User: The target is an archaeal molybdopterin synthase sulfur carrier subunit, and the starting design is a 66-residue minibinder.

Target sequence: MLVVFRAYGPVRDAVGAKTVERELPPDATLEDLLAELLAEHPDLADLLYADGDLGDAVSLTVDGVSVSRLDGLETTLSPGDEVRAAPPIHGG

Starting binder sequence: LSEEGRRRIQRAKTMIKILEAGIKELQKLHAKVPGTKIGDDIQDAIDIFRIWIDDSLVIIDKTRAQ

Predicted complex (target, then binder):
């Protein structure tokens, strides 16, 4: 299953690209995608996570819907999904 | 709902209106420069503004739940 990760702001700096494509197993979750990105770009950990869960330093969406309105890290991805990570409008 | 909560909601609603107007203008500019690096940068801004609108909606929902 092909998924597109789009990076903005500090996340783009950490990844070194605007867009990263990943091939994931069927029924892979957001957590599975982020784990692959962290393996390649360990600096993302402090941008994405606080205390073992998603932090609030980055806003994440799946197909334009905030993951806080979905299932967070357990959100199931579908083929062709666009996951976006951008600086939040509010820091906290 | 506290007075601080009401002010927080109003600020978020105002921000949504500003971001929606900004997207409208950016879309007009984007239409003039399709397939260019400038067009790509404008699309990035539109994408970020849409994310920020959703952030503001989440703030409203969370403030009302308190």
């Amino acid at each position: 299953m092909l998924v597109v990760f789009r990076a903005y702001g500090p996340v783009r700096d950490a990844v070194g690209a605007k867009t990263v494509e990943r091939e994931l197993p069927p029924d892979a979750t957001l957590e599975d995608l982020l784990a692959e990105l962290l393996a390649e770009h360990p600096d993302l950990a402090d941008l994405l996570y606080a205390d073992g869960d998603l932090g609030d330093a980055v806003s994440l969406t799946v197909d334009g819907v905030s993951v806080s309105r979905l299932d967070g890290l357990e959100t199931t991805l579908s083929p062709g999904d666009e996951v976006r990570a951008a600086p939040p409008i509010h820091g906290g | 709902l506290s007075e601080e909560g009401r002010r927080r909601i109003q600020r978020a609603k105002t921000m949504i209106k500003i971001l929606e107007a900004g997207i409208k203008e950016l879309q007009k500019l984007h239409a003039k420069v399709p397939g260019t690096k400038i067009g790509d940068d404008i699309q990035d801004a539109i994408d970020i503004f849409r994310i920020w609108i959703d952030d503001s909606l989440v703030i409203i929902d969370k403030t009302r739940a308190q």

How does the binder sit on the target?

Advisor: It leans mainly on its second helix. Near the start of that helix, D41, D44 and D47 form salt bridges among the target's K18, R12 and R84, while binder D44, D47 and I48 gather around target Y8. In the middle, binder I51 rests on the target's strands, and W52 and D55 hydrogen bond to the backbone of the target loop carrying P87 and I89. Farther along, binder D54 and D61 pair with target R69. From the first helix, M15 reaches target I89.

All structures and outcomes here are computed predictions rather than measurements, so real binding may differ. Each variant is compared with the parent, meaning the best design so far.

User: How would you describe the impact of W52L, D55L and I59Y on binding?

Advisor: Strongly negative, by prediction. In the parent, W52 hydrogen bonds to the backbone of target P87, D55 does so to target S59 and the I89 backbone, and I59 lies against target H90. The variant has no reliable placement, so its contacts are unknown. Leucine side chains cannot make those hydrogen bonds, a plausible cause, though no single mutation can be blamed. The starting design remains the parent.

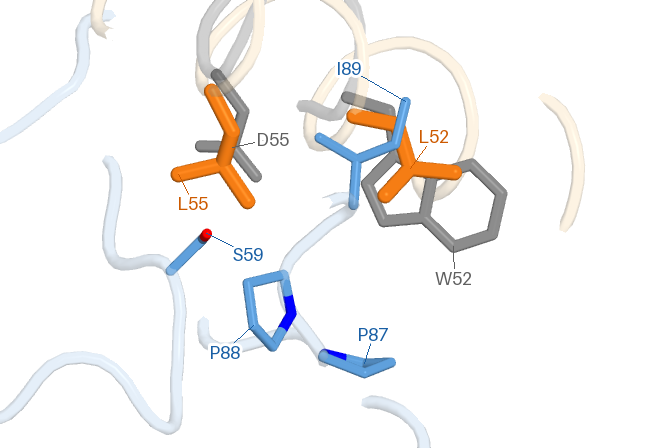
D55L and W52L laid onto the parent's pose, with old side chains gray, new ones orange, and target S59, P87, P88 and I89 blue. Dashes in these pictures mark polar contacts in a single prediction; the text goes by what most predictions agree on, which may be fewer bonds.

User: Does combining G5D, L57K and I59M sacrifice binding strength?

Advisor: No, predicted strength improves, although the contacts do not explain why. Binder position 5, in the first helix, has no lasting contact either way, and K57 only grazes target R69, as the leucine does. M59 gives up the packing on target H90, and binder D55 loses its hold on target I89. All three mutations carry forward into the new parent, with no way to divide the credit.

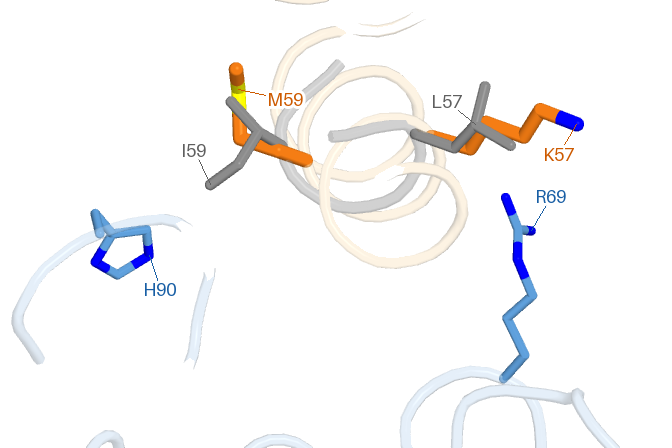
L57K and I59M with target R69 and H90.

User: Predict the outcome of D54Q on complex formation with the target.

Advisor: Complex formation is predicted to be strongly favoured. The parent's D54 hydrogen bonds to the backbone of target S66 and forms a salt bridge with target R69. Glutamine gives up the salt bridge, keeps the backbone bond, and settles against target T61, G64 and V65. Binder D55 also regains its hydrogen bond and packing with target I89.

The longer, neutral side chain probably fits this patch well enough to outweigh the lost charge pair, even with binder K57 now near the similarly charged R69. This variant becomes the parent.

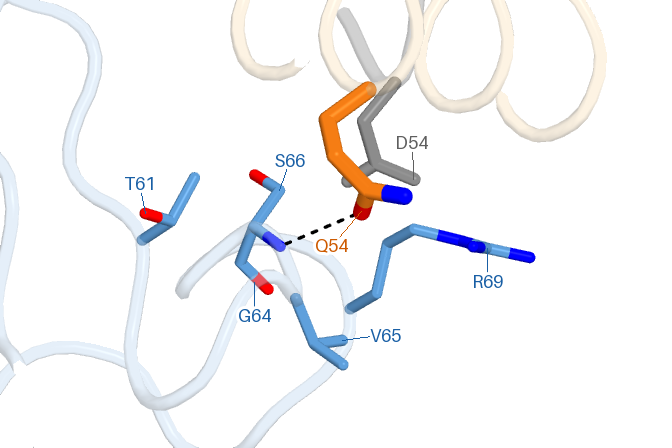
D54Q with target T61, G64, V65, S66 and R69.

User: Would the D47Y variant hurt the binder's grip on the target?

Advisor: Yes, it is expected to weaken binding greatly. Binder D47 both touches and hydrogen bonds to Y8, on a target strand. Tyrosine lies against target Y8 and R84 but loses that bond, and a new hydrogen bond from binder Q54 to the backbone of target G64 does not compensate. A small acidic acceptor seems better suited beside a tyrosine hydroxyl and an arginine. D47 stays.

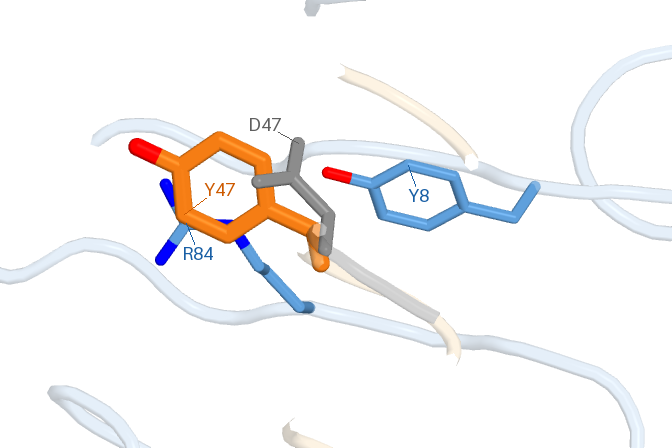
D47Y with target Y8 and R84.

User: What impact do D44L, D47P and I51T have on binding?

Advisor: A very negative one, the prediction suggests, with no dependable bound arrangement. In the parent, D44 pairs with target R12, D47 bonds to target Y8, and I51 covers target T61, R84 and A86. The mutations remove both acids, shrink a hydrophobic side chain and put proline into a helix. Any of these could contribute, and none is kept.

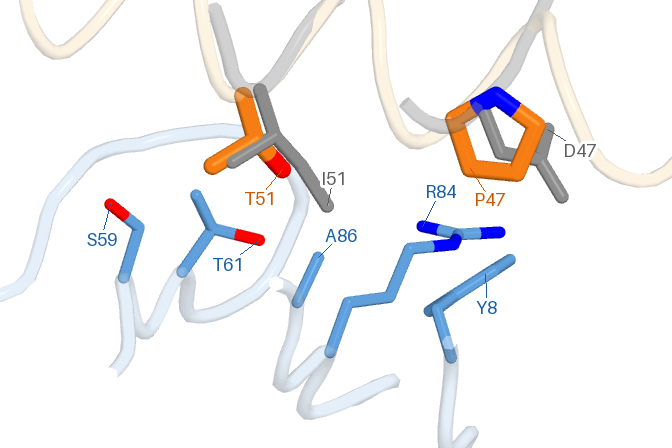
I51T and D47P laid onto the parent's pose, with target Y8, S59, T61, R84 and A86.

User: Do D44E, I48Y and S56V sacrifice binding strength?

Advisor: Yes, a great deal of predicted strength is lost. The parent's D44 and I48 both lean on target Y8, while its S56 just brushes target I89. Glutamate preserves the charge that pairs with target R12, so crowding by larger side chains around Y8 is one possibility. The variant's position is too uncertain to confirm that or to clear S56V. The parent is unchanged.

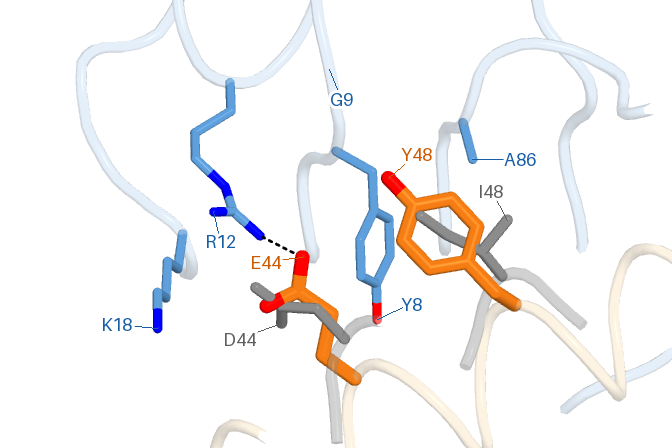
D44E and I48Y with target Y8, G9, R12, K18 and A86.

User: Predict how I51T, W52M and D55N affect complex formation.

Advisor: It is predicted to be heavily disfavoured, and no trustworthy pose emerges. These mutations alter the middle of the interface. Threonine offers less nonpolar surface to target T61, R84 and A86, methionine cannot donate tryptophan's hydrogen bond to target P87, and asparagine changes the group that bonds to target S59 and I89. Their effects cannot be separated, and all are dropped.

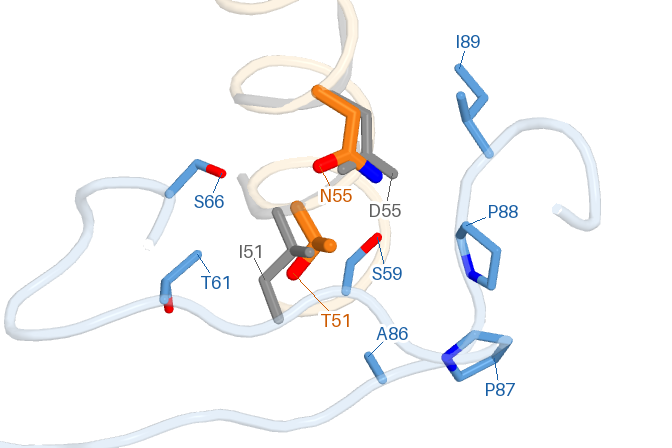
I51T and D55N laid onto the parent's pose, with target residues including S59, T61, A86 and I89.

User: Would D47F hurt the binder's grip?

Advisor: Yes, modelled binding is much weaker. Phenylalanine contacts target Y8 and R84, and binder I51 now reaches Y8 too, but the aspartate's hydrogen bond is gone. As with tyrosine, added packing appears to be a poor exchange for the acidic group. The parent keeps D47.

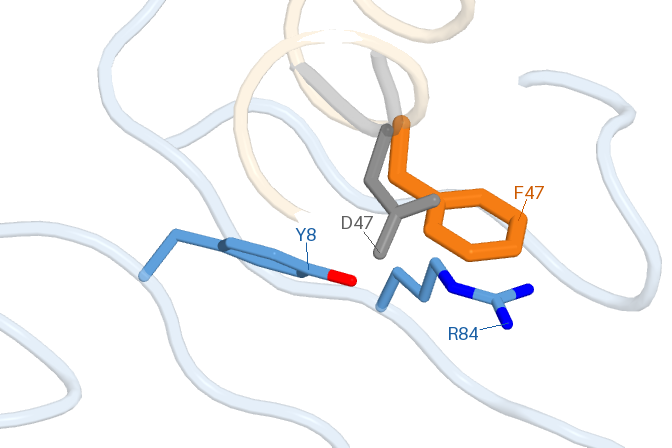
D47F with target Y8 and R84.

User: How would you describe the impact of D44F, I51T and V58Y?

Advisor: Sharply negative, as computed. The parent has D44 paired with target R12, I51 on the target's strands, and V58 against target S68 and R69. The variant cannot be placed with confidence. Lost charge, reduced central packing and the bulk of the new rings are all possible causes. The parent stands.

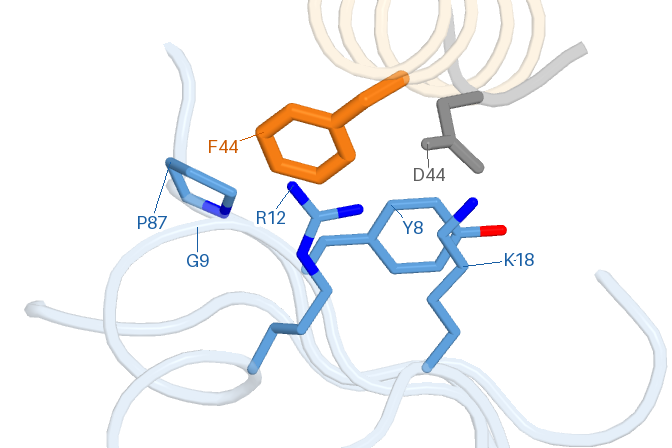
D44F with target Y8, G9, R12, K18 and P87.

User: Does the variant with E20K, S56L and V58S give up binding strength?

Advisor: Yes, predicted strength falls. Binder position 20 has no stable target contact before or after. L56 meets target I89 more fully than serine does, but binder M15 loses its contact there. S58 swaps valine's packing on target S68 for a hydrogen bond and still touches target R69, which gains a hydrogen bond from binder Q54. The new contacts may not repay the lost nonpolar packing, and the variant is set aside.

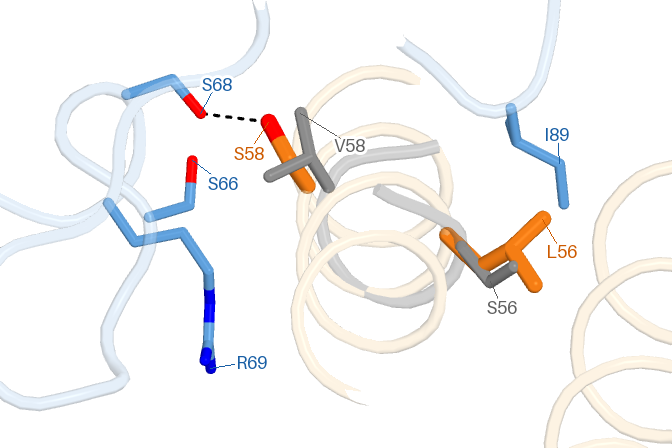
V58S and S56L with target S66, S68, R69 and I89.

User: Predict the outcome of E4P, D5G and I38T on complex formation.

Advisor: They are predicted to leave it about the same. Binder positions 4 and 5 lie early in the first helix and 38 is in the second, and none holds a target contact in either design. D5G reverses an earlier mutation, which hints that G5D matters little, although the accompanying changes could mask an effect. The parent is retained, including D5.

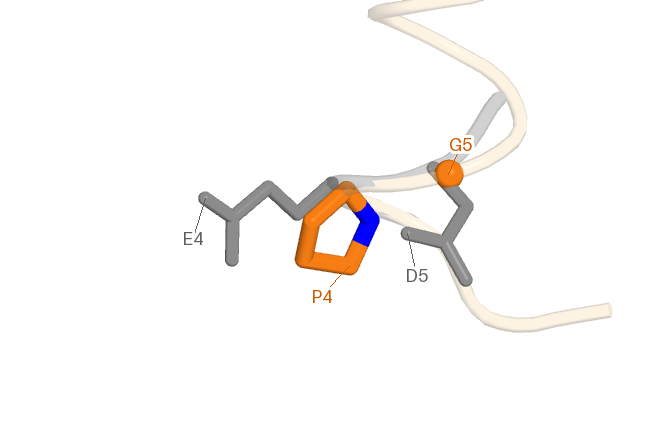
E4P and D5G, with no target residue near enough to be drawn.

User: Would D44Q, W52M and K57Y hurt the binder's grip on the target?

Advisor: Yes, they are expected to weaken it severely, leaving no convincing pose. K57Y removes a positive charge near target R69, which might sound helpful. However, glutamine cannot reproduce D44's salt bridge with target R12, and methionine lacks the ring with which W52 bonds to target P87 and covers P88 and I89. Those losses may swamp any benefit, and nothing carries forward.

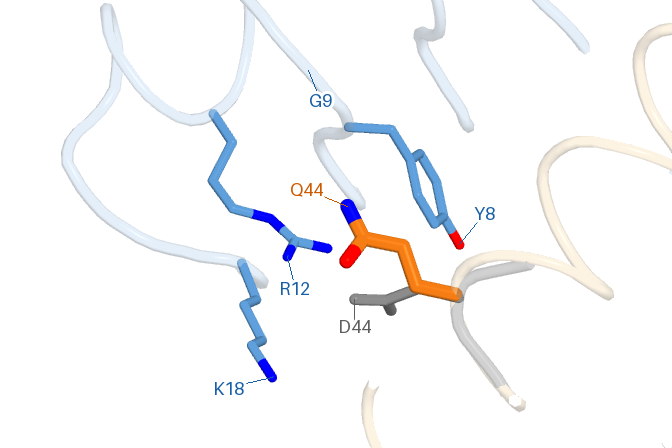
D44Q laid onto the parent's pose, with target Y8, G9, R12 and K18.

User: What is the impact of Q54L on binding?

Advisor: Negative, according to the prediction. Leucine only skims target T61 and G64, losing glutamine's contact with V65 and its bond to the S66 backbone. Binder D55 also lets go of target I89. Aspartate at position 54 makes the backbone bond without glutamine's packing, and leucine is neutral but cannot make the bond, so glutamine's advantage seems to be reach combined with a polar tip. Q54 stays.

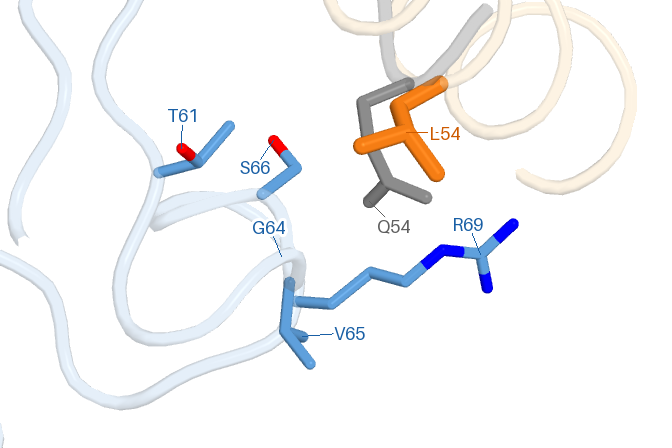
Q54L with target T61, G64, V65, S66 and R69.

User: Does D47P alone sacrifice binding strength?

Advisor: Yes, the predicted loss is large. Proline still touches target Y8 but lacks aspartate's hydrogen bond, and binder D44 no longer rests on that ring. Proline may also distort the helix, but the missing acidic group is common to all the replacements at position 47 and is the simplest explanation. The mutation is discarded.

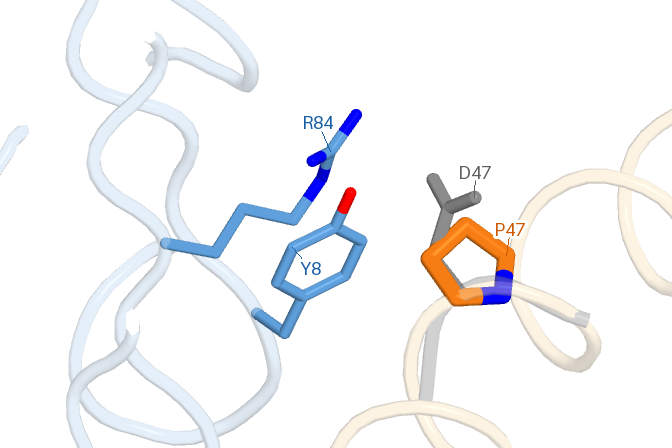
D47P with target Y8 and R84.

User: Predict what D44K, S56N and D61G do to complex formation.

Advisor: It is predicted to be strongly disfavoured, with the binder's placement unresolved. The parent's D44 and D61 pair with target R12 and R69 at opposite ends of the interface, while its S56 hardly meets target I89. Lysine could repel R12, and glycine removes the other acid and may loosen the helix. Each mutation's share is unknown, and the parent stands.

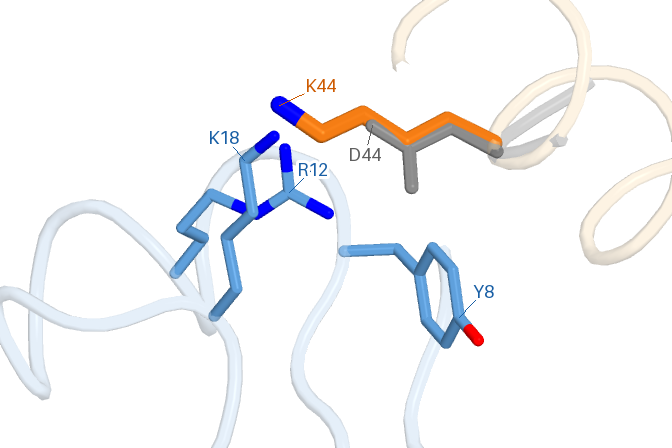
D44K laid onto the parent's pose, with target Y8, R12 and K18.

User: Would D61Y hurt the binder's grip?

Advisor: Yes, computed binding weakens. The salt bridge to target R69 disappears, and tyrosine finds no lasting contact in its place. Binder Q54 also loses touch with target V65. Binder K57 no longer sits close to R69, but any relief from repulsion appears too small to replace the charge pair. D61 is kept.

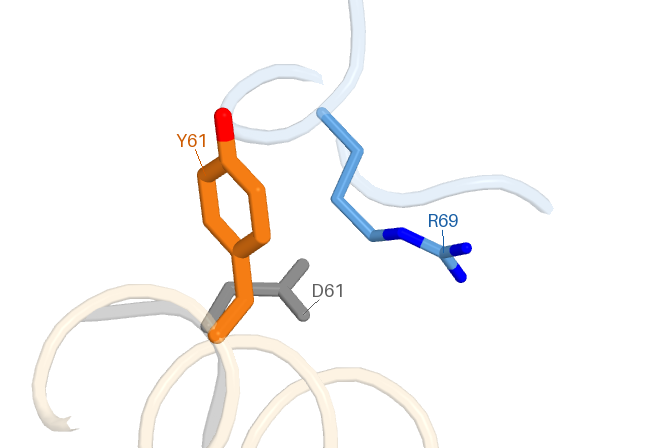
D61Y with target R69.

User: How would you describe the impact of D55M?

Advisor: Strongly negative, by prediction. Aspartate hydrogen bonds to target S59 and the I89 backbone, whereas methionine lies against target T61 and the binder shifts. Binder D41 now pairs with target R12, and D44 leaves target Y8, packing against R12 and bonding to the G9 backbone. Binder D47 loses its bond to Y8, and I51 loses target T61. This suggests that D55 helps align the whole helix, and it stays.

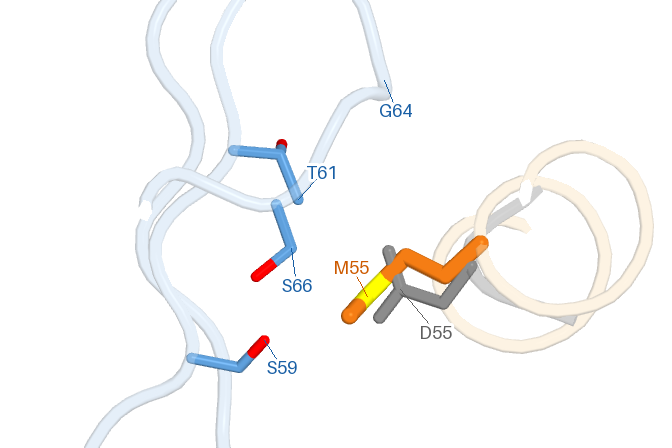
D55M with the parent laid onto the variant's pose, showing target S59, T61, G64 and S66.

User: Which design is best overall, and what does this target want from a binder?

Advisor: The best carries G5D, D54Q, L57K and I59M. It is predicted to bind far better than the starting design, with a confidently modelled interface.

Final binder sequence: LSEEDRRRIQRAKTMIKILEAGIKELQKLHAKVPGTKIGDDIQDAIDIFRIWIQDSKVMIDKTRAQ

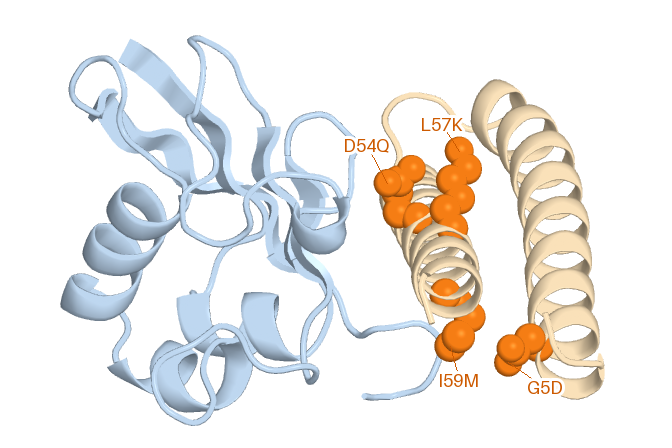
The whole final complex, with the target pale blue, the binder pale orange, and side chains that differ from the start as orange spheres.

The predictions favour a helix with acids at both ends of its binding face, D44 for target R12 and D61 for target R69. Between them, single mutations give the clearest support to precisely placed polar groups: D47 for target Y8, D55 for target S59 and the I89 backbone, and Q54 for target T61 and the loop from G64 to S66.

Nonpolar side chains complete the face, with I48 on target Y8, I51 on the target's strands, M15 and W52 on target I89, and V58 on target S68 and R69. W52 also bonds to the backbone of target P87. The case for these residues, and for D44, is less direct because none is changed alone.

The predictions argue against aromatic rings or proline at binder position 47, and against trading the polar groups at 54, 55 or 61 for more hydrophobic ones. They favour extra packing that keeps the existing hydrogen bonds intact.